Target, a NIPSNAP domain-containing protein (possibly a single domain of it): MITIHLRYTIDPEQLDVFEDYARRWMGLVERFGGEHHGYFLPEESDNDEAFALFTFPSLAEYERYRRAAESDDDCAAAYRLARDTGCIRRYERRFQRPLFPRSSASRRSLAGAEADRGQLD

Starting binder, a nanobody (VHH) of 118 residues: EVQLVESGGGLVQAGGSLRLSCAASGSTRSADEQRWYRQAPGKQRELVASITSDGSTDYVDSVKGRFTISRDNAENTLYLQMNSLKPEDTAVYYCWDEYSGRYESFYWGQGTQVTVSS

Folding the sequences together gives this model.
């Protein structure tokens, strides 16, 4: 599992444009086999900082997504939106090993696993 | 934090020359790729020229032979020499730096206005 951590510095006068960009990418990442954990927008402190997190099974799967996205019309449209408006002033990407809350996902999975041990449907 | 500041823009008559600079601060190393973009009012932002860390350059056809991209690694500064300027070169010019590797990132400058009068 590899998590991609995105840090954005955005134009605070264009938060609505950035939200459109973010909604597109949440759908696009999942279309290409990633799990998107959401965008986190400015609220109280700095008015220009945003974050996003998504996870792929491996770096190899992430690289396949990047190549497929190069020829995808919806990905191209999202990139042009950000480029032409200037809503994103800075962008930083980090690759990190995820450590998810075990109790939330495990409790739901354990409940399903208990049912699956008794019934496979 | 990396910051890019463009300078050298201004008003110039057609046929004139300008040299744009883009100074980078807050970086511990040179960018892996650097680009100049421009955007005229109501138009899409377009690539003008690019340079990679190995010195390879590329240009949009409309500026080939007139514009030269270069960089000074010691001063961490990117340049665009613009000769034989035309009114259609009028735009806000932006520098763009990309860092590849473990921490991939890109940064835009704030832009500098170039106005070419006939």
């Amino acid at each position: 599992m590899i998590t991609i951590h995105l840090r954005y510095t955005i134009d605070p006068e264009q938060l609505d444009v950035f939200e459109d960009y973010a909604r597109r990418w949440m759908g696009l990442v999942e279309r290409f086999g990633g799990e998107h954990h959401g965008y986190f927008l400015p609220e109280e402190s700095d008015n220009d900082e945003a974050f996003a997190l998504f996870t792929f099974p491996s770096l190899a799967e992430y690289e396949r997504y990047r190549r497929a996205a190069e020829s995808d019309d919806d990905c191209a449209a999202a990139y042009r939106l950000a480029r032409d408006t200037g809503c994103i002033r800075r962008y930083e990407r980090r690759f990190q090993r995820p450590l998810f809350p075990r109790s939330s996902a495990s409790r739901r999975s354990l409940a399903g696993a208990e049912a699956d041990r008794g019934q496979l449907d | 934090e990396v910051q890019l500041v463009e300078s050298g823009g201004g008003l110039v008559q057609a046929g004139g020359s300008l040299r744009l600079s883009c100074a980078a601060s807050g970086s511990t190393r040179s960018a892996d790729e650097q680009r100049w973009y421009r955007q005229a009012p109501g138009k899409q932002r377009e690539l003008v020229a690019s340079i990679t860390s190995d010195g390879s350059t590329d240009y949009v056809d409309s500026v080939k032979g007139r514009f030269t991209i270069s960089r000074d690694n010691a001063e961490n500064t990117l340049y665009l020499q613009m000769n034989s300027l035309k009114p259609e070169d009028t735009a806000v010019y932006y520098c763009w730096d990309e860092y590849s590797g473990r921490y991939e990132s890109f940064y835009w400058g704030q832009g500098t206005q170039v106005t070419v009068s006939s």

The site centered on a target strand running from R89 to R94, with the adjoining loop at I88 and a helix carrying R83 and D84. It was rich in arginine. In the starting design, the nanobody's CDR3 lay along this strand. Binder E104, F106 and W108 made backbone-to-backbone hydrogen bonds with target R93, Y91 and R89, respectively, as paired strands do in a β-sheet. Between them, binder S105 and Y107 faced target E92 and R90. From the framework, binder E1 and V2 reached target R90, while Q39 and Q44 met target D84.

All structures and effects on binding described here were computed rather than measured, and they may be mistaken. Each variant was compared with the parent, meaning the best design up to that point. Residues are numbered sequentially along each chain, without an antibody numbering scheme.

Y107K was predicted to be worse than the parent. The tyrosine, in CDR3, had rested against target R90 and E92 and formed a hydrogen bond with E92. The lysine variant could not be placed reliably on the target, so its contacts were unknown. Lysine might have paired with E92, but it also removed a broad ring and put a positive charge next to R90, which may have been the greater cost.

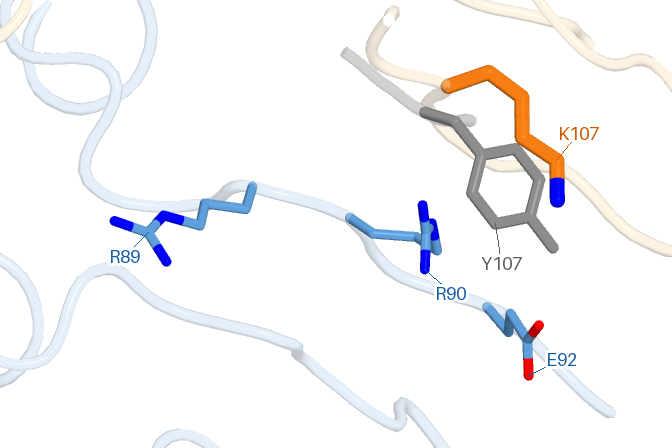
Y107K near target R89, R90 and E92, with the old side chain in gray, the new one in orange and the target's residues in blue. Each close-up shows one of several predicted models, with close polar atoms joined by dashes; the description keeps to bonds found in a majority of the models.

For R102S together with S105I, predicted binding deteriorated. Binder R102 had only grazed target R93 and F95, whereas S105 had sat against target E92. The pair took a charge from the edge of the interface and replaced a small polar side chain with a branched hydrophobic one near its middle. No dependable complex emerged, and the loss could not be assigned to either substitution.

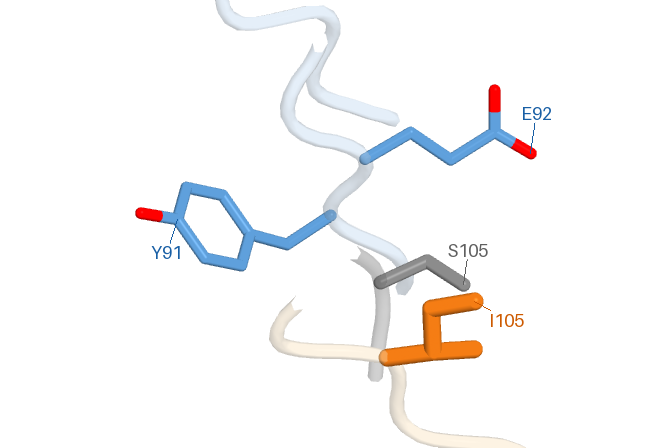
S105I shown with target Y91 and E92.

The computed effect of E104P with F106A on affinity was detrimental. Binder E104 had formed salt bridges with target R66 and R93 as well as its backbone bond to R93. Binder F106 had covered target I88 and Y91 and paired with the Y91 backbone. How the double variant sat on the target was uncertain. Proline has no backbone NH to donate and alanine offers little surface, so either could plausibly have weakened the pairing, but the two were not separated.

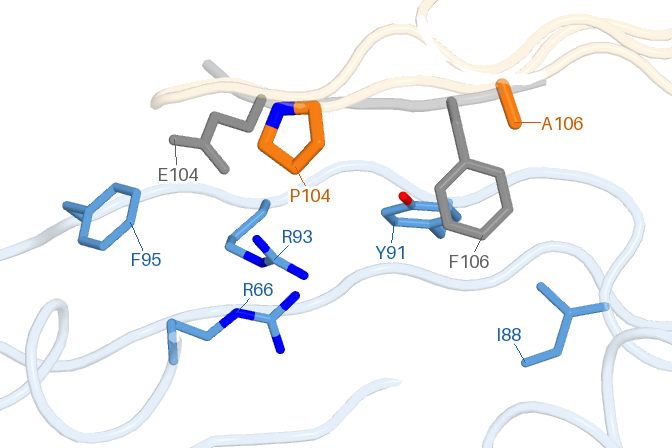
E104P and F106A among target R66, I88, Y91, R93 and F95.

With F106I, the modelled grip on the target tightened. Isoleucine kept the backbone hydrogen bond to target Y91 and still lay against that residue, although it no longer reached target I88. The contacts alone did not explain the gain. One possibility was that isoleucine, which is β-branched and favors extended backbones, steadied the strand while remaining hydrophobic enough to cover Y91. The F106I variant became the parent.

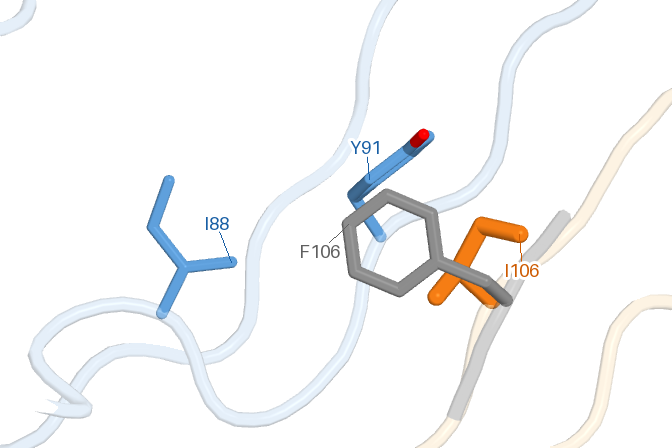
F106I beside target I88 and Y91.

The S105N variant was predicted to bind the target much worse. Serine had been in contact with target E92, and with asparagine there the binding mode was no longer well defined. Asparagine is also polar, but it is larger and tends to favor turns over strands. It may therefore have suited a position between two backbone-paired residues poorly.

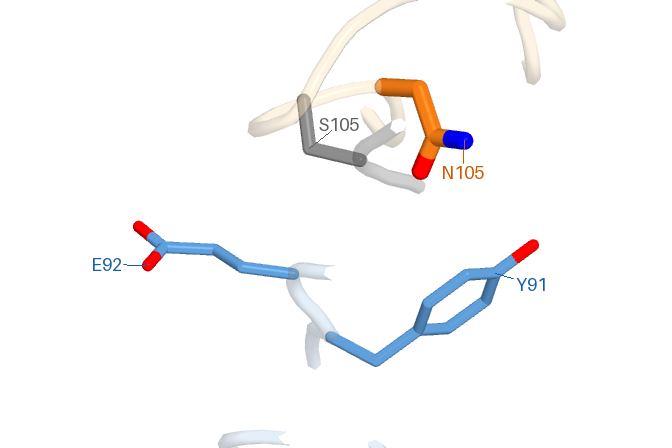
S105N next to target Y91 and E92.

When Y103Q was applied, the association with the target was expected to weaken sharply. In the parent, this CDR3 tyrosine lay against target E92 and R94, at one end of the paired stretch. The glutamine variant gave no trustworthy arrangement of the two chains. An aromatic ring offers a flat face to an arginine and to the carbon stem of a glutamate, and a flexible amide probably could not replace it.

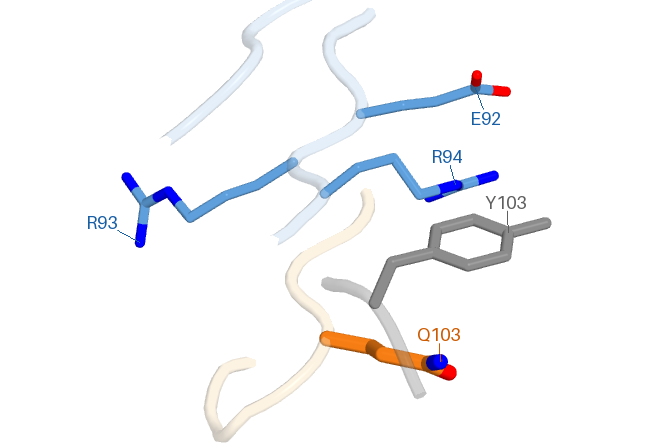
Y103Q with target E92, R93 and R94.

Against the parent, I106S came out far worse in the prediction. The isoleucine had supplied both a backbone bond and side-chain contact to target Y91, while the position of the serine variant remained unresolved. Serine can in principle make the same backbone bond, so the result suggested that hydrophobic bulk, present in both phenylalanine and isoleucine, also mattered here.

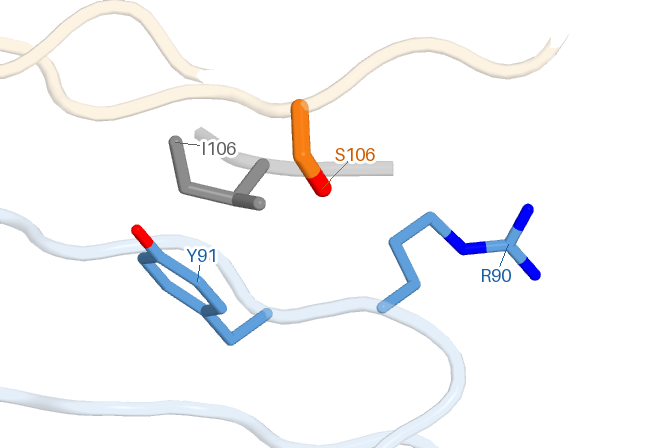
I106S alongside target R90 and Y91.

For I106P, computed binding deteriorated greatly. This variant also lacked a reliable placement, leaving no new contacts to compare with those of isoleucine at target Y91. Proline removes the backbone NH and restricts the shape of the chain. Both changes were likely to be costly at a residue that paired directly with the target's backbone.

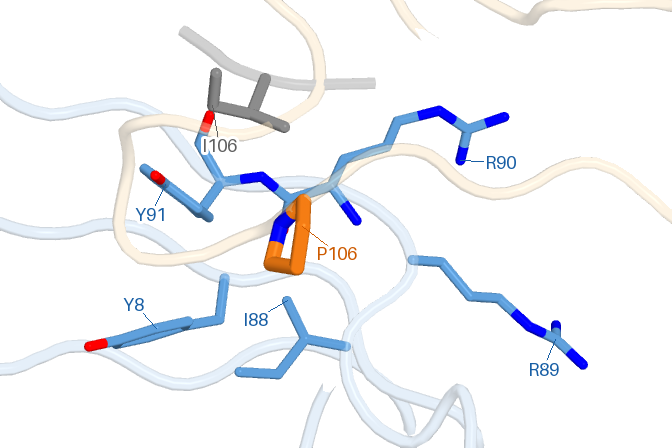
I106P, laid onto the earlier design's pose, with target Y8, I88, R89, R90 and Y91.

The predicted effect of E104Y on affinity was strongly beneficial. In the parent, the glutamate had made a salt bridge and a backbone bond with target R93. Tyrosine gave up the salt bridge, kept the backbone bond and settled against both R93 and target Y91. Elsewhere, hydrogen bonds from binder V2 to target R90 and from binder Y107 to target E92 disappeared. A ring spanning an arginine and a neighboring aromatic residue seemed to be worth more than these polar contacts, perhaps because exposed charges and hydrogen bonds must compete with water. E104Y was carried forward with F106I in the new parent.

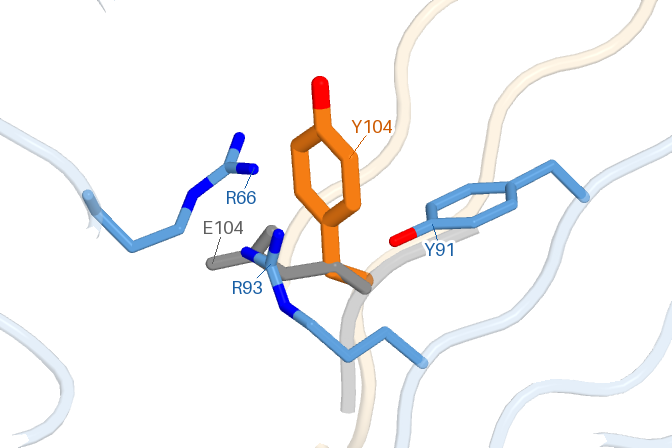
E104Y among target R66, Y91 and R93.

With Y107R, the modelled hold on the target loosened considerably. Arginine touched target R90 just as tyrosine had, so no lost contact accounted for the drop. Repulsion between the two arginines was a reasonable inference, and it agreed with the earlier result for lysine. The nearby target E92 apparently did not compensate for a positive charge at this position.

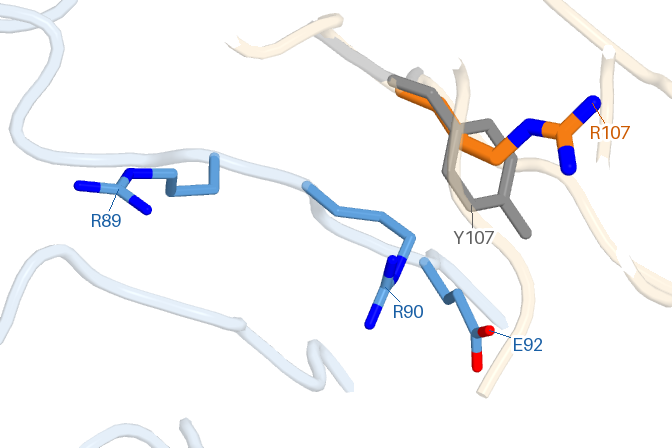
Y107R facing target R89, R90 and E92.

The S105Y variant was expected to bind the target less well. Tyrosine kept the contact that serine had made with target E92, but binder Y103 lost its own contact with that residue. Positions 103 and 105 point to the same side of a strand, so the added ring may have crowded its neighbor without gaining a new partner.

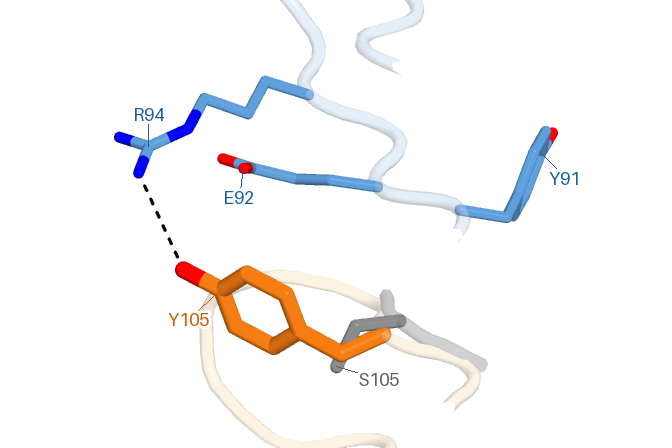
S105Y near target Y91, E92 and R94.

On applying Y104W, predicted binding weakened markedly. Tyrosine had fitted against target Y91 and R93 while pairing with the R93 backbone, and the tryptophan variant could not be positioned with any certainty. Aromatic character alone was evidently not enough. The larger, differently shaped indole may not have fitted while the backbone stayed paired.

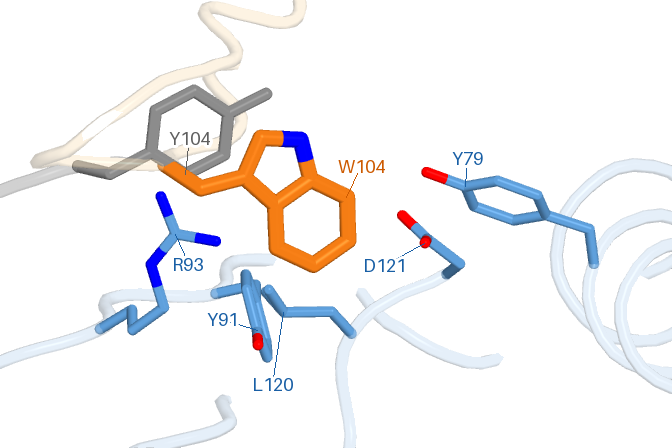
Y104W with target Y79, Y91, R93, L120 and D121.

S105G was computed to be far worse than the parent. It removed the side chain that had touched target E92, and no convincing bound arrangement was found. Glycine also makes a backbone more flexible, which could have raised the cost of holding CDR3 in an extended shape. Like asparagine, it is generally a poor strand former.

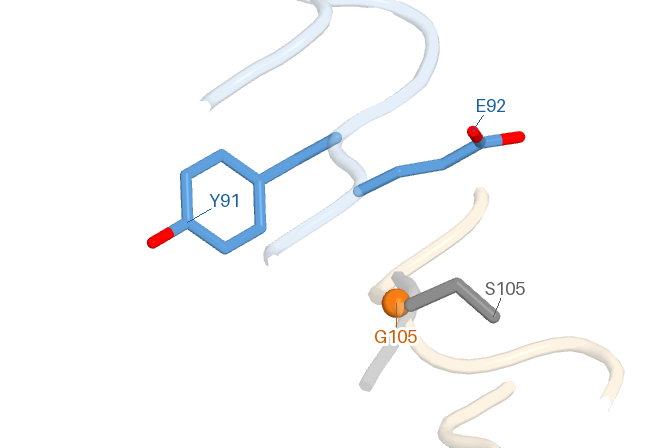
S105G, laid onto the earlier design's pose, beside target Y91 and E92.

For Y107W, predicted binding remained about the same. Tryptophan leaned on target R90 as tyrosine had and found no additional partner. The position thus appeared to tolerate a larger uncharged side chain without rewarding the extra size. The parent kept its tyrosine.

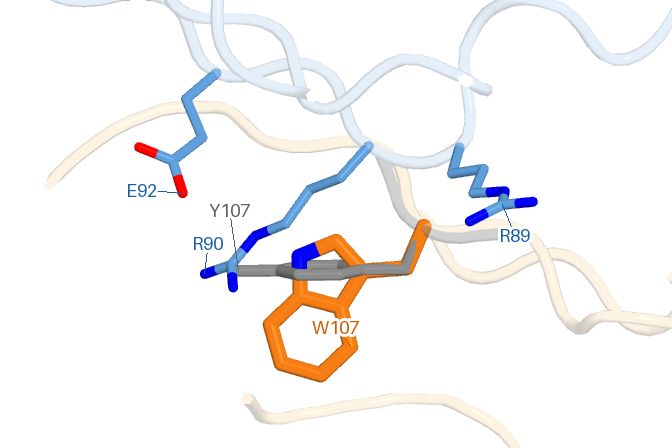
Y107W next to target R89, R90 and E92.

The modelled effect of Y104H on affinity was strongly detrimental. Histidine retained the tyrosine's contacts with target Y91 and R93, including the backbone bond, and added another hydrogen bond to R93. The bond from binder V2 to target R90 also returned. These contacts did not explain the loss, though the smaller, more polar ring may have covered the two target residues less effectively. Taken with tryptophan, the result pointed to a narrow preference for tyrosine among the rings tried.

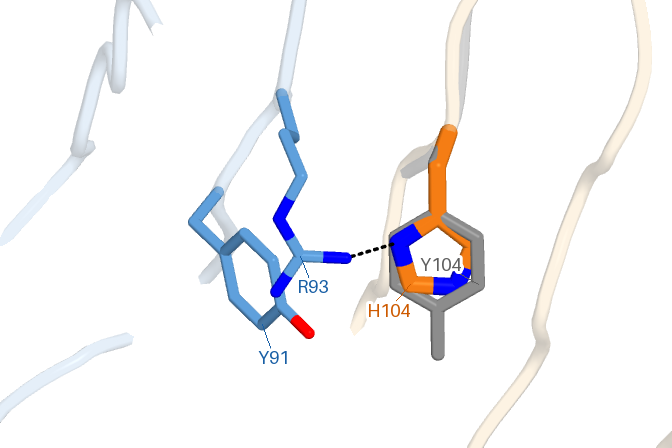
Y104H against target Y91 and R93.

With Y103E, the predicted grip on the target became much looser. Where tyrosine had rested on target E92 and R94, glutamate only brushed R93 and R94. Binder Y107 regained its hydrogen bond to target E92, but that did not make up the difference. An acid might have seemed a natural partner for these arginines, yet it formed no salt bridge and may have been repelled by E92. As with glutamine, the loss of the ring was a likely cause.

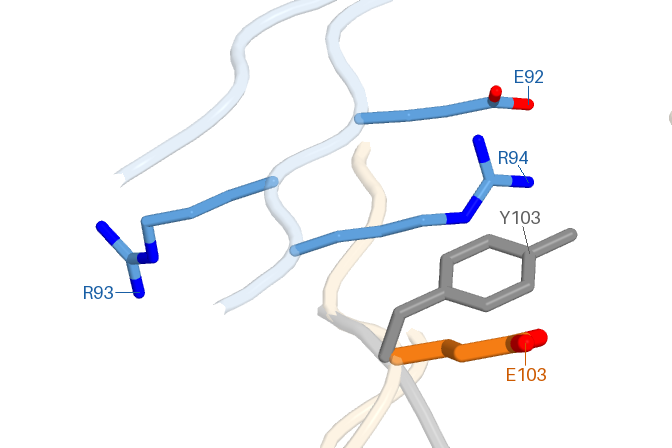
Y103E near target E92, R93 and R94.

The variant combining S105I and Y107L was predicted to bind the target better. Isoleucine kept the serine's contact with target E92 and also reached target R90, while leucine stayed against R90 in place of tyrosine. Binder E1 gained a salt bridge with target R7. The two aliphatic side chains may have formed a compact patch over the carbon stems of R90 and E92, with isoleucine also favoring the strand shape. Neither substitution was tested alone, so the gain belonged to the pair. S105I had earlier fared worse alongside R102S in a different parent, which suggested that its companions mattered. Both S105I and Y107L were kept.

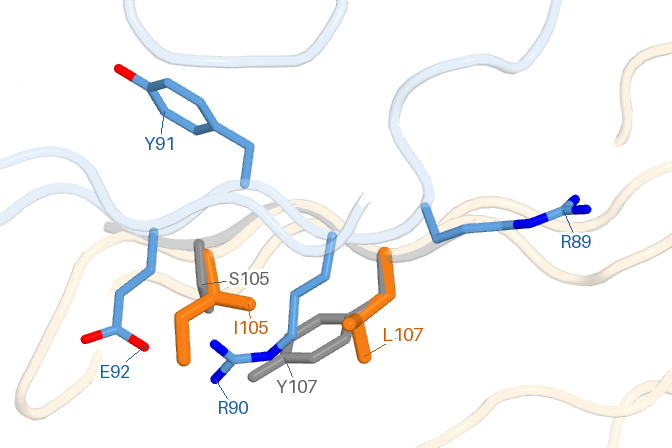
S105I and Y107L with target R89, R90, Y91 and E92.

The best design overall carried E104Y, S105I, F106I and Y107L. It was predicted to bind far better than the starting nanobody, and its modelled interface was well defined.

Final sequence: EVQLVESGGGLVQAGGSLRLSCAASGSTRSADEQRWYRQAPGKQRELVASITSDGSTDYVDSVKGRFTISRDNAENTLYLQMNSLKPEDTAVYYCWDEYSGRYYIILWGQGTQVTVSS

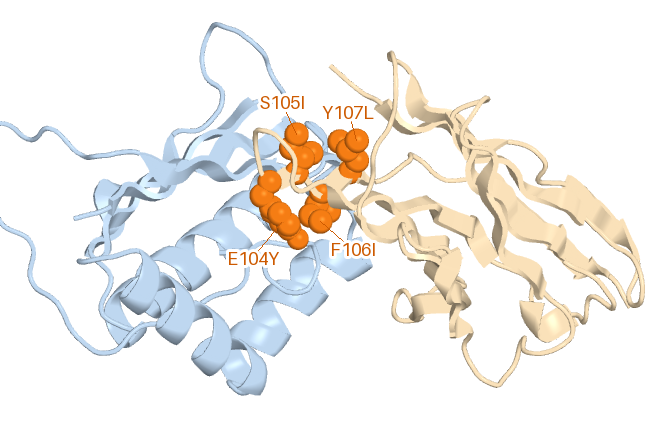
The whole final complex, with the target in pale blue, the binder in pale orange and the side chains that differ from the start as orange spheres.

The predictions favored a binder that paired with the target's strand, through backbone bonds from binder positions 104, 106 and 108 to target R93, Y91 and R89. In the final model, the framework supported this pairing, with binder E1 at target R7 and R90, and binder Q39, Q44, R45 and W108 at target R83 and D84. Those framework positions were never varied, so their side-chain requirements remained untested.

Although the site was highly charged, the predictions favored uncharged aromatic and aliphatic side chains along the paired part of CDR3. Tyrosine was preferred at binder position 103, over target E92 and R94, and at 104, across target Y91 and R93. Isoleucine did best at 106, against target Y91. Position 107 accepted tyrosine or tryptophan beside target R90, and leucine there with isoleucine at 105 was the best combination tried. The choices to avoid, by the same predictions, were glutamine or glutamate at 103, histidine or tryptophan in place of tyrosine at 104, glycine, asparagine or tyrosine at 105, serine or proline at 106, and a positive charge at 107.